# A minibinder for a Bacillaceae dihydrodipicolinate synthase family protein

Target sequence: MLKEPFHIAVPTAFFEDESINIQGTIDHIRYLYKQGVKSVLVCGTTGEQHSLNSNEKIEILDRIVTEKELINNMEIIFGVSSIRQKEAEELAKNIRDTNISGILLGYPPYILPTQAEALIYTKTIINHCKKPTILYNNPNRTGFDLSPDKTHYYKVF

Starting binder, 77 residues: MSKEELEKELKESLEESEEIVDEAIENGEENVQIVVAEVDEPVYLKFIAPNMTPEQLRNTYELAKEIAKEILEDLLN

Modelled complex:
């Protein structure tokens, strides 16, 4: 059950060669923790859906779950959205048996599912992770409208 | 908690969130965070809905409501 009404986004850190900086990402979370922040979103940006592959997201996840002081004393919400559904499902499965507090689920850019497709997709992800879920959608950015009258097709990029 | 108690909790949670959505639409709120369902222990669903028209907000809420119902059903079966 999520208790905090506000969530601070923590972007993934990168080295100059554009490889992920896992320790830098953790250090940012720890800084916020020491400042009294109670809830953070990790890997939750639209850019991270495109710029991070499945293995990179899992590496970040695996490191976060070892940070017992952080994960046991703050709400850590992990973004599971991916351009490819099977990758999002895999990540959700990896989150299930962890102390991750919840997931953030959005729809990838340029993917326009029907309402039935959105329902099935969302239900599938939640059933894999069994975690509290925050749905995020900004129609101006994704082009996705959850209207029951819209006929759009899901596309993998 | 029994199946019937969880279903009752979901119904009450959805009634509460629908009132919040109705008020947000009436007030013209374009950037809302709404806890759609908060059922004891097994089901929590929230949405963050920036930059939505009232029609988009209503439709998003109706989809989220259906998702919450189906998640509870799947957990119970």
């Amino acid at each position: 059950m999520l208790k905090e009404p506000f969530h601070i986004a923590v972007p993934t850190a990168f080295f100059e060669d554009e490889s992920i900086n896992i320790q830098g990402t953790i250090d940012h979370i720890r800084y916020l923790y020491k400042q009294g922040v109670k809830s953070v979103l990790v890997c939750g940006t639209t850019g991270e859906q495109h710029s991070l592959n499945s293995n990179e997201k899992i590496e970040i996840l695996d490191r976060i779950v070892t940070e017992k002081e952080l994960i046991n004393n703050m709400e850590i919400i992990f973004g599971v959205s991916s351009i490819r559904q099977k990758e999002a499902e895999e990540l959700a499965k990896n989150i299930r048996d962890t102390n991750i507090s919840g997931i953030l689920l959005g729809y990838p850019p340029y993917i326009l599912p029907t309402q039935a497709e959105a329902l099935i997709y969302t239900k599938t992800i939640i059933n894999h992770c069994k975690k509290p879920t925050i749905l995020y959608n900004n129609p101006n950015r994704t082009g996705f409208d959850l209207s029951p009258d819209k006929t759009h097709y899901y596309k993998v990029f | 908690m029994s199946k019937e108690e969880l279903e009752k909790e979901l119904k009450e949670s959805l009634e509460e969130s629908e009132e919040i959505v109705d008020e947000a639409i009436e007030n013209g709120e374009e950037n809302v965070q709404i806890v759609v369902a908060e059922v004891d222990e097994p089901v929590y669903l929230k949405f963050i809905a920036p930059n939505m028209t009232p029609e988009q907000l209503r439709n998003t809420y109706e989809l989220a409501k259906e998702i919450a119902k189906e998640i509870l059903e799947d957990l119970l079966n």

Every structure and binding outcome here is a computed prediction, and none has been measured.

## Helix 2 and strand 2

Trial 1 is T60N, at a binder helix 2 position with no steady target contact. Relative to the parent sequence, the predicted interaction is neither stronger nor weaker, and the edit is not kept. N60 hydrogen-bonds to target N137 while binder E66 loses its packing on target L119, so gain and loss may cancel.

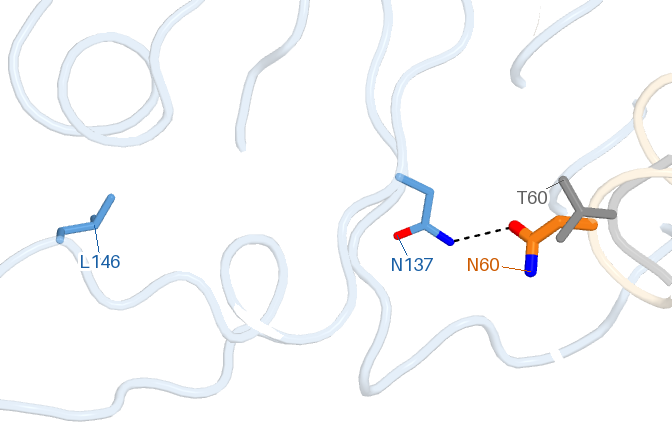
T60N near target N137 and L146, with the old side chain gray, the new one orange and target residues blue. Here and below, any dashes link polar atoms that lie close in one sampled model; the discussion ignores those that don't recur across predictions.

Trial 2, L45R, replaces a strand 2 leucine that packs on target T133 and L135. The variant is predicted to bind far less avidly than the parent sequence. No reliable binding arrangement emerges, perhaps because a long, charged side chain suits this largely nonpolar spot poorly.

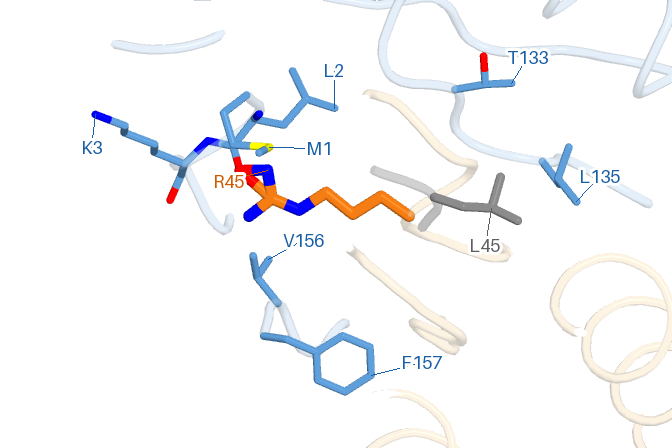
L45R with nearby target residues, including T133 and L135.

Trial 3, L45F, changes the same leucine, again against target T133 and L135. Computed binding is much weaker, and the binder's placement is again uncertain. Phenylalanine is also hydrophobic, so the two substitutions together suggest that leucine's size and shape matter.

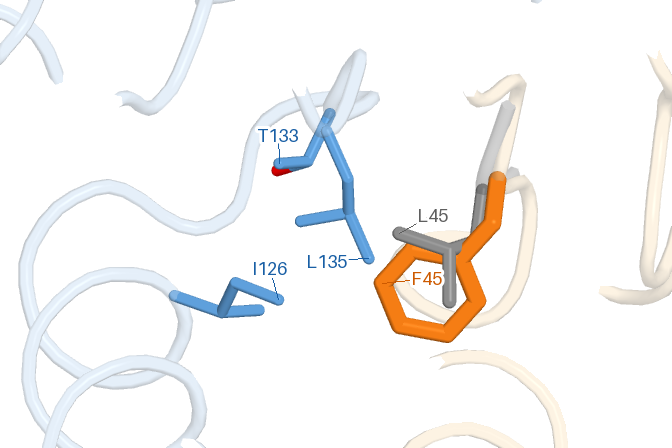
L45F beside target I126, T133 and L135.

Trial 4 is K46R. This strand 2 lysine hydrogen-bonds to target H7 and the P5 backbone, packs on I134, and pairs its backbone with T133 and L135. The predicted change in binding is a decrease. R46 keeps the pairing and the H7 bond, but trades P5 for the E4 backbone and leaves I134. Binder L45 and L63 also lose target L135 and Q115, respectively. The broader guanidinium group probably fits less well despite its equal charge.

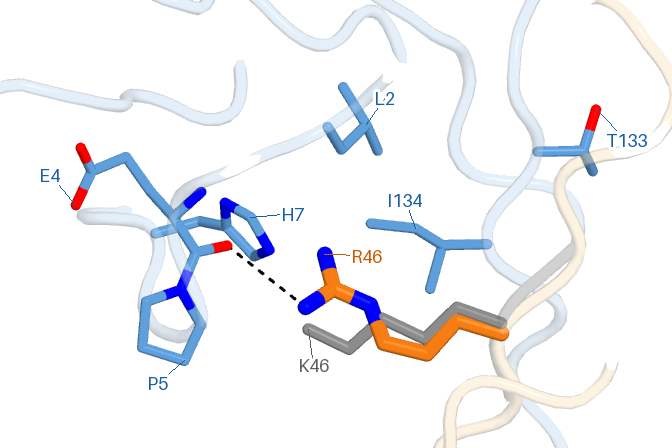
K46R among target residues including E4, P5, H7 and I134.

## Strand 1 and the end of strand 2

Trial 5, V39L, alters a strand 1 valine that only grazes target M1. Once it is made, the modelled interaction is undermined. Leucine grazes M1 too, so the contacts offer no explanation, although valine's greater preference for strands could contribute.

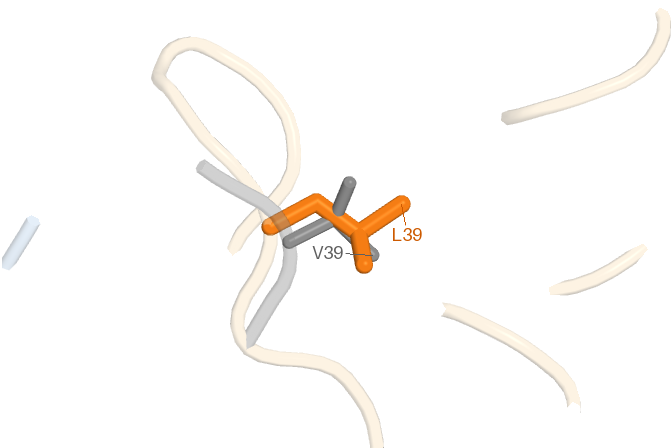
V39L, with no target residue close enough to be drawn.

Trial 6 is P50G, at the end of strand 2, where proline packs on target Y136 and N138. Relative to the parent sequence, the predicted interaction is far weaker. Glycine retains only a faint contact with N138. Removing the side chain presumably costs packing and may loosen the backbone.

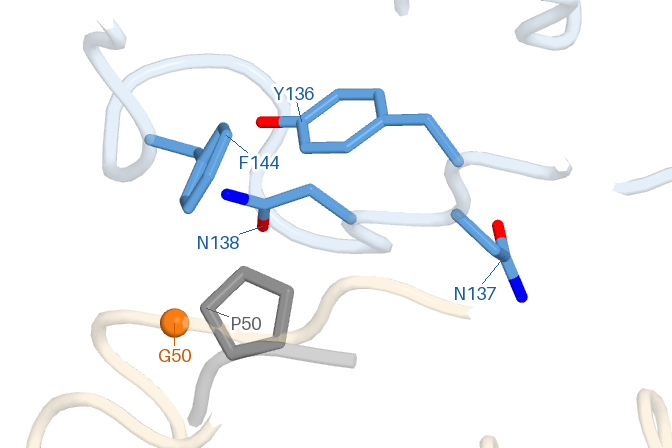
P50G near target Y136, N137, N138 and F144.

Trial 7, Q33S, shortens a strand 1 glutamine lying lightly against target P5 and H7. The variant is predicted to bind less avidly than the parent sequence. Serine just brushes target F157, and binder E41 gains packing on target M1. However, binder K46 loses its bond to the target P5 backbone, and binder L63 leaves target Q115. Glutamine's reach may help organize the polar contacts around P5.

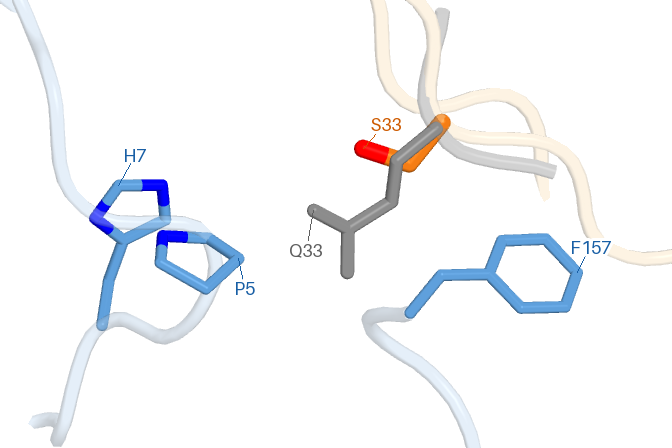
Q33S with target P5, H7 and F157.

## The C-terminal end of helix 2

Trial 8 is D74N. The binder's aspartate forms a salt bridge with target K123 and a hydrogen bond with N127. Computed binding is weaker. Asparagine keeps the hydrogen bond but loses the salt bridge, and its similar shape points to the missing charge as the cause.

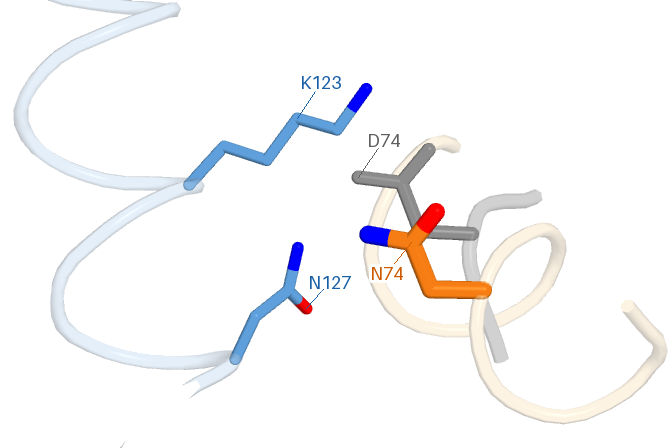
D74N beside target K123 and N127.

Trial 9, E70D, shortens a glutamate that packs on target L119 and K123 and forms a salt bridge with the latter. Predicted binding decreases. D70 keeps both K123 contacts but no longer reaches L119, while binder L63 and E66 lose target Q115 and L119, respectively. Side-chain length appears to matter here even when charge is preserved.

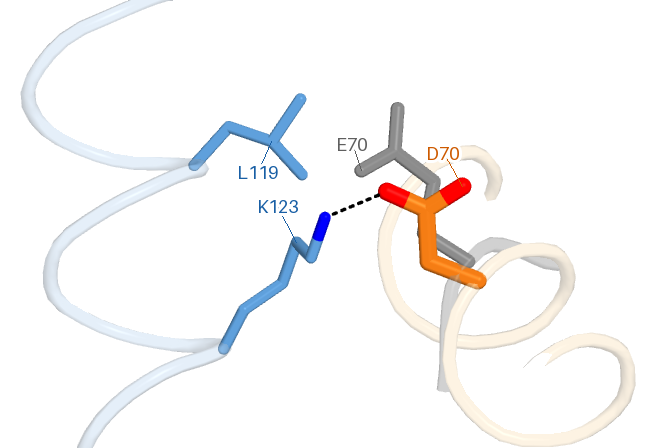
E70D beside target L119 and K123.

Trial 10 is L75N, where the binder's leucine packs on target K130. With this edit, the modelled interaction is strengthened, and the variant becomes the parent sequence. N75 hydrogen-bonds to K130. A polar amide plausibly suits this position beside a lysine better than a hydrophobic group does.

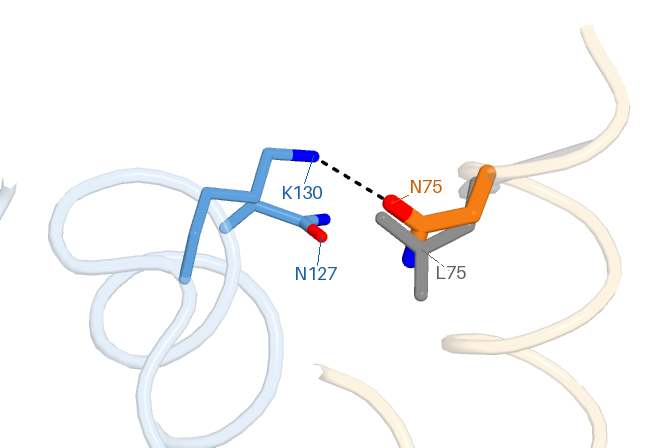
L75N near target N127 and K130.

## The strands near target H7

Trial 11 is Q33I. In the current parent sequence, Q33 hydrogen-bonds to the target P5 backbone. Against that parent, the predicted interaction is far weaker. Isoleucine packs on target Y154 but has no polar side chain to bond with P5, and binder K46 loses its own P5 bond, as it does with Q33S. Both results suggest that this position needs a long, polar residue.

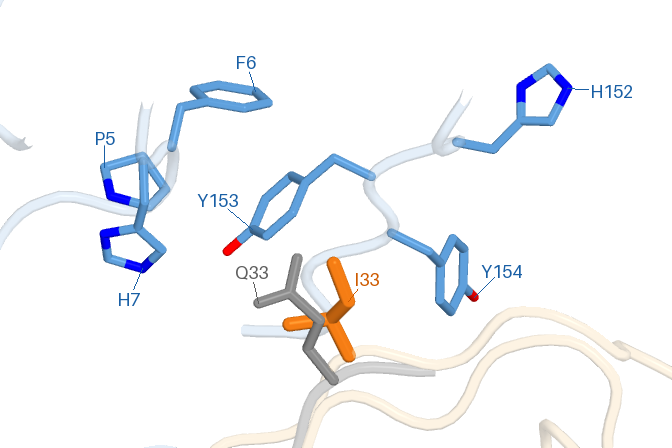
Q33I among target residues including P5, H7 and Y154.

Trial 12, I48E, replaces a strand 2 isoleucine that packs on target I134 and Y136 and pairs its backbone with L135. The variant is predicted to bind less avidly than the parent sequence. E48 keeps I134 and L135, and adds backbone pairing with N137 and a hydrogen bond to H7. It loses Y136, however, and binder K46 loses target H7. The carboxylate seems to take over an existing partner at the expense of nonpolar packing.

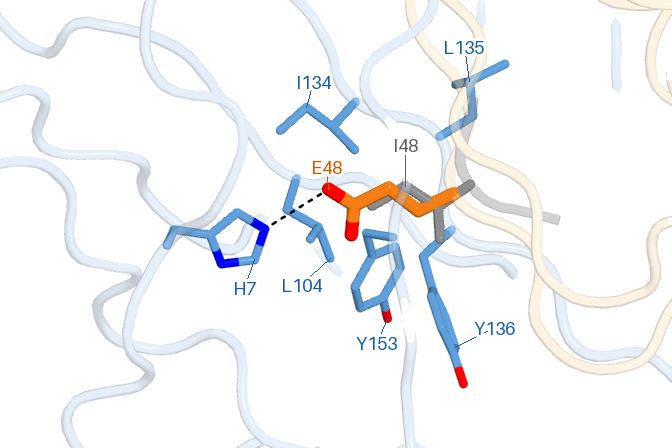
I48E with target residues including H7, I134, L135 and Y136.

## Helix 2 and the residues leading into it

Trial 13 is I71W, at a helix 2 isoleucine packed on target K123 and I126. Computed binding is much weaker. No dependable complex is predicted, possibly because the indole ring is too bulky to sit against the target helix.

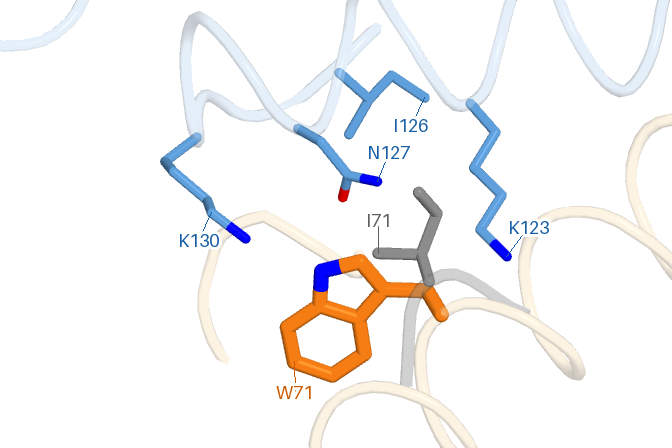
I71W beside target K123, I126, N127 and K130.

Trial 14, M52P, changes a loop methionine that packs on target N137 and P139. The predicted change in binding is a large decrease. Proline makes no lasting contact, and the binder shifts. Its T60 and L63 gain target N137 and A118, respectively, but K46 loses its bond to target P5, I71 its packing on K123, and D74 its bond to N127. A shorter, rigid residue probably removes an anchor and reshapes the loop.

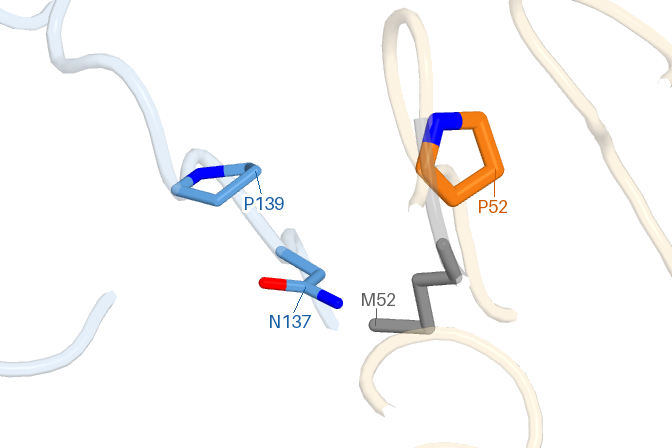
M52P near target N137 and P139.

Trial 15, P50E, replaces the binder proline that packs on target Y136 and N138. Once it is made, the modelled interaction is strengthened, and this variant, which retains L75N, becomes the parent sequence. E50 packs on and hydrogen-bonds to target Y136, N138 and Y154, and pairs its backbone with N137. Binder I20, Q33 and I48 gain packing on target F157, V156 and Y154, respectively, although N75 loses its bond to target K130. Unlike glycine, glutamate preserves packing and offers a polar tip, and unlike proline it has a backbone NH. Together these features may extend the strand pairing and recruit the target's C-terminal residues.

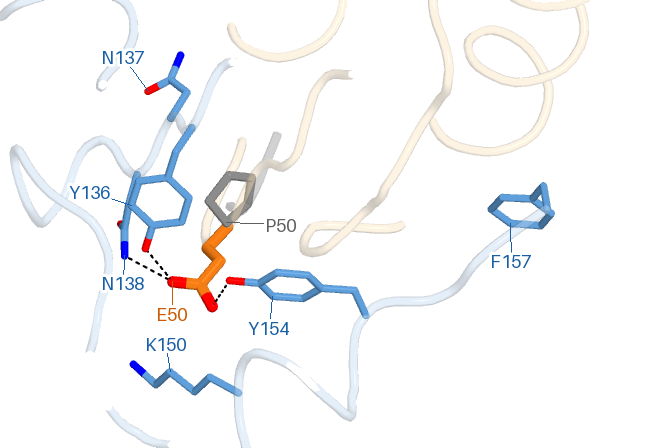
P50E among target residues including Y136, N137, N138 and Y154.

Trial 16, I67V, trims a helix 2 isoleucine packed on target L119 and T122. Relative to the parent sequence, the predicted interaction is about the same, and the edit is not kept. Valine holds both contacts, which probably explains the tolerance. Binder Y44 and N75 gain hydrogen bonds to the target L2 backbone and K130, respectively, while binder L63 loses target Q115.

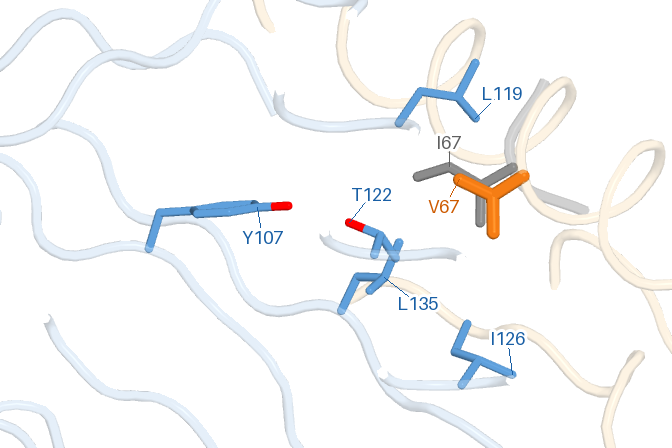
I67V with target residues including L119 and T122.

## The resulting complex

The best design carries P50E/L75N. It is predicted to bind far better than the starting design, with a confidently modelled interface.

Final sequence: MSKEELEKELKESLEESEEIVDEAIENGEENVQIVVAEVDEPVYLKFIAENMTPEQLRNTYELAKEIAKEILEDNLN

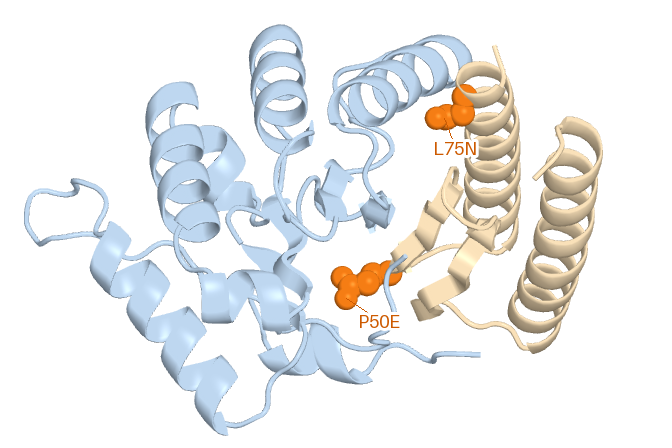
The whole final complex, with the target pale blue, the binder pale orange and the side chains changed by P50E/L75N as orange spheres.

## What this target wants

The predictions favor a binder strand whose residues 44, 46, 48 and 50 pair backbones with target T133, L135 and N137. Along it, they favor leucine at 45, lysine at 46 facing target H7, and nonpolar isoleucine at 48. Glutamate at 50 reaches target Y136, N138 and Y154. Nearby, the modelled binder does best with a long, polar glutamine at 33, valine at 39 and methionine at 52.

On the binder's helix, the predictions favor aliphatic residues at 63, 67 and 71 against the target surface around L119, T122 and I126, with valine tolerated at 67. Target K123 calls for acidic partners, glutamate at binder 70 and aspartate at 74. Asparagine is preferred to leucine at 75, although its bond to target K130 comes and goes.

The largest predicted losses argue against arginine or phenylalanine at binder 45, tryptophan at 71, glycine at 50, proline at 52 and isoleucine at 33. An added hydrogen bond is not enough by itself, and seems most useful when the surrounding packing survives.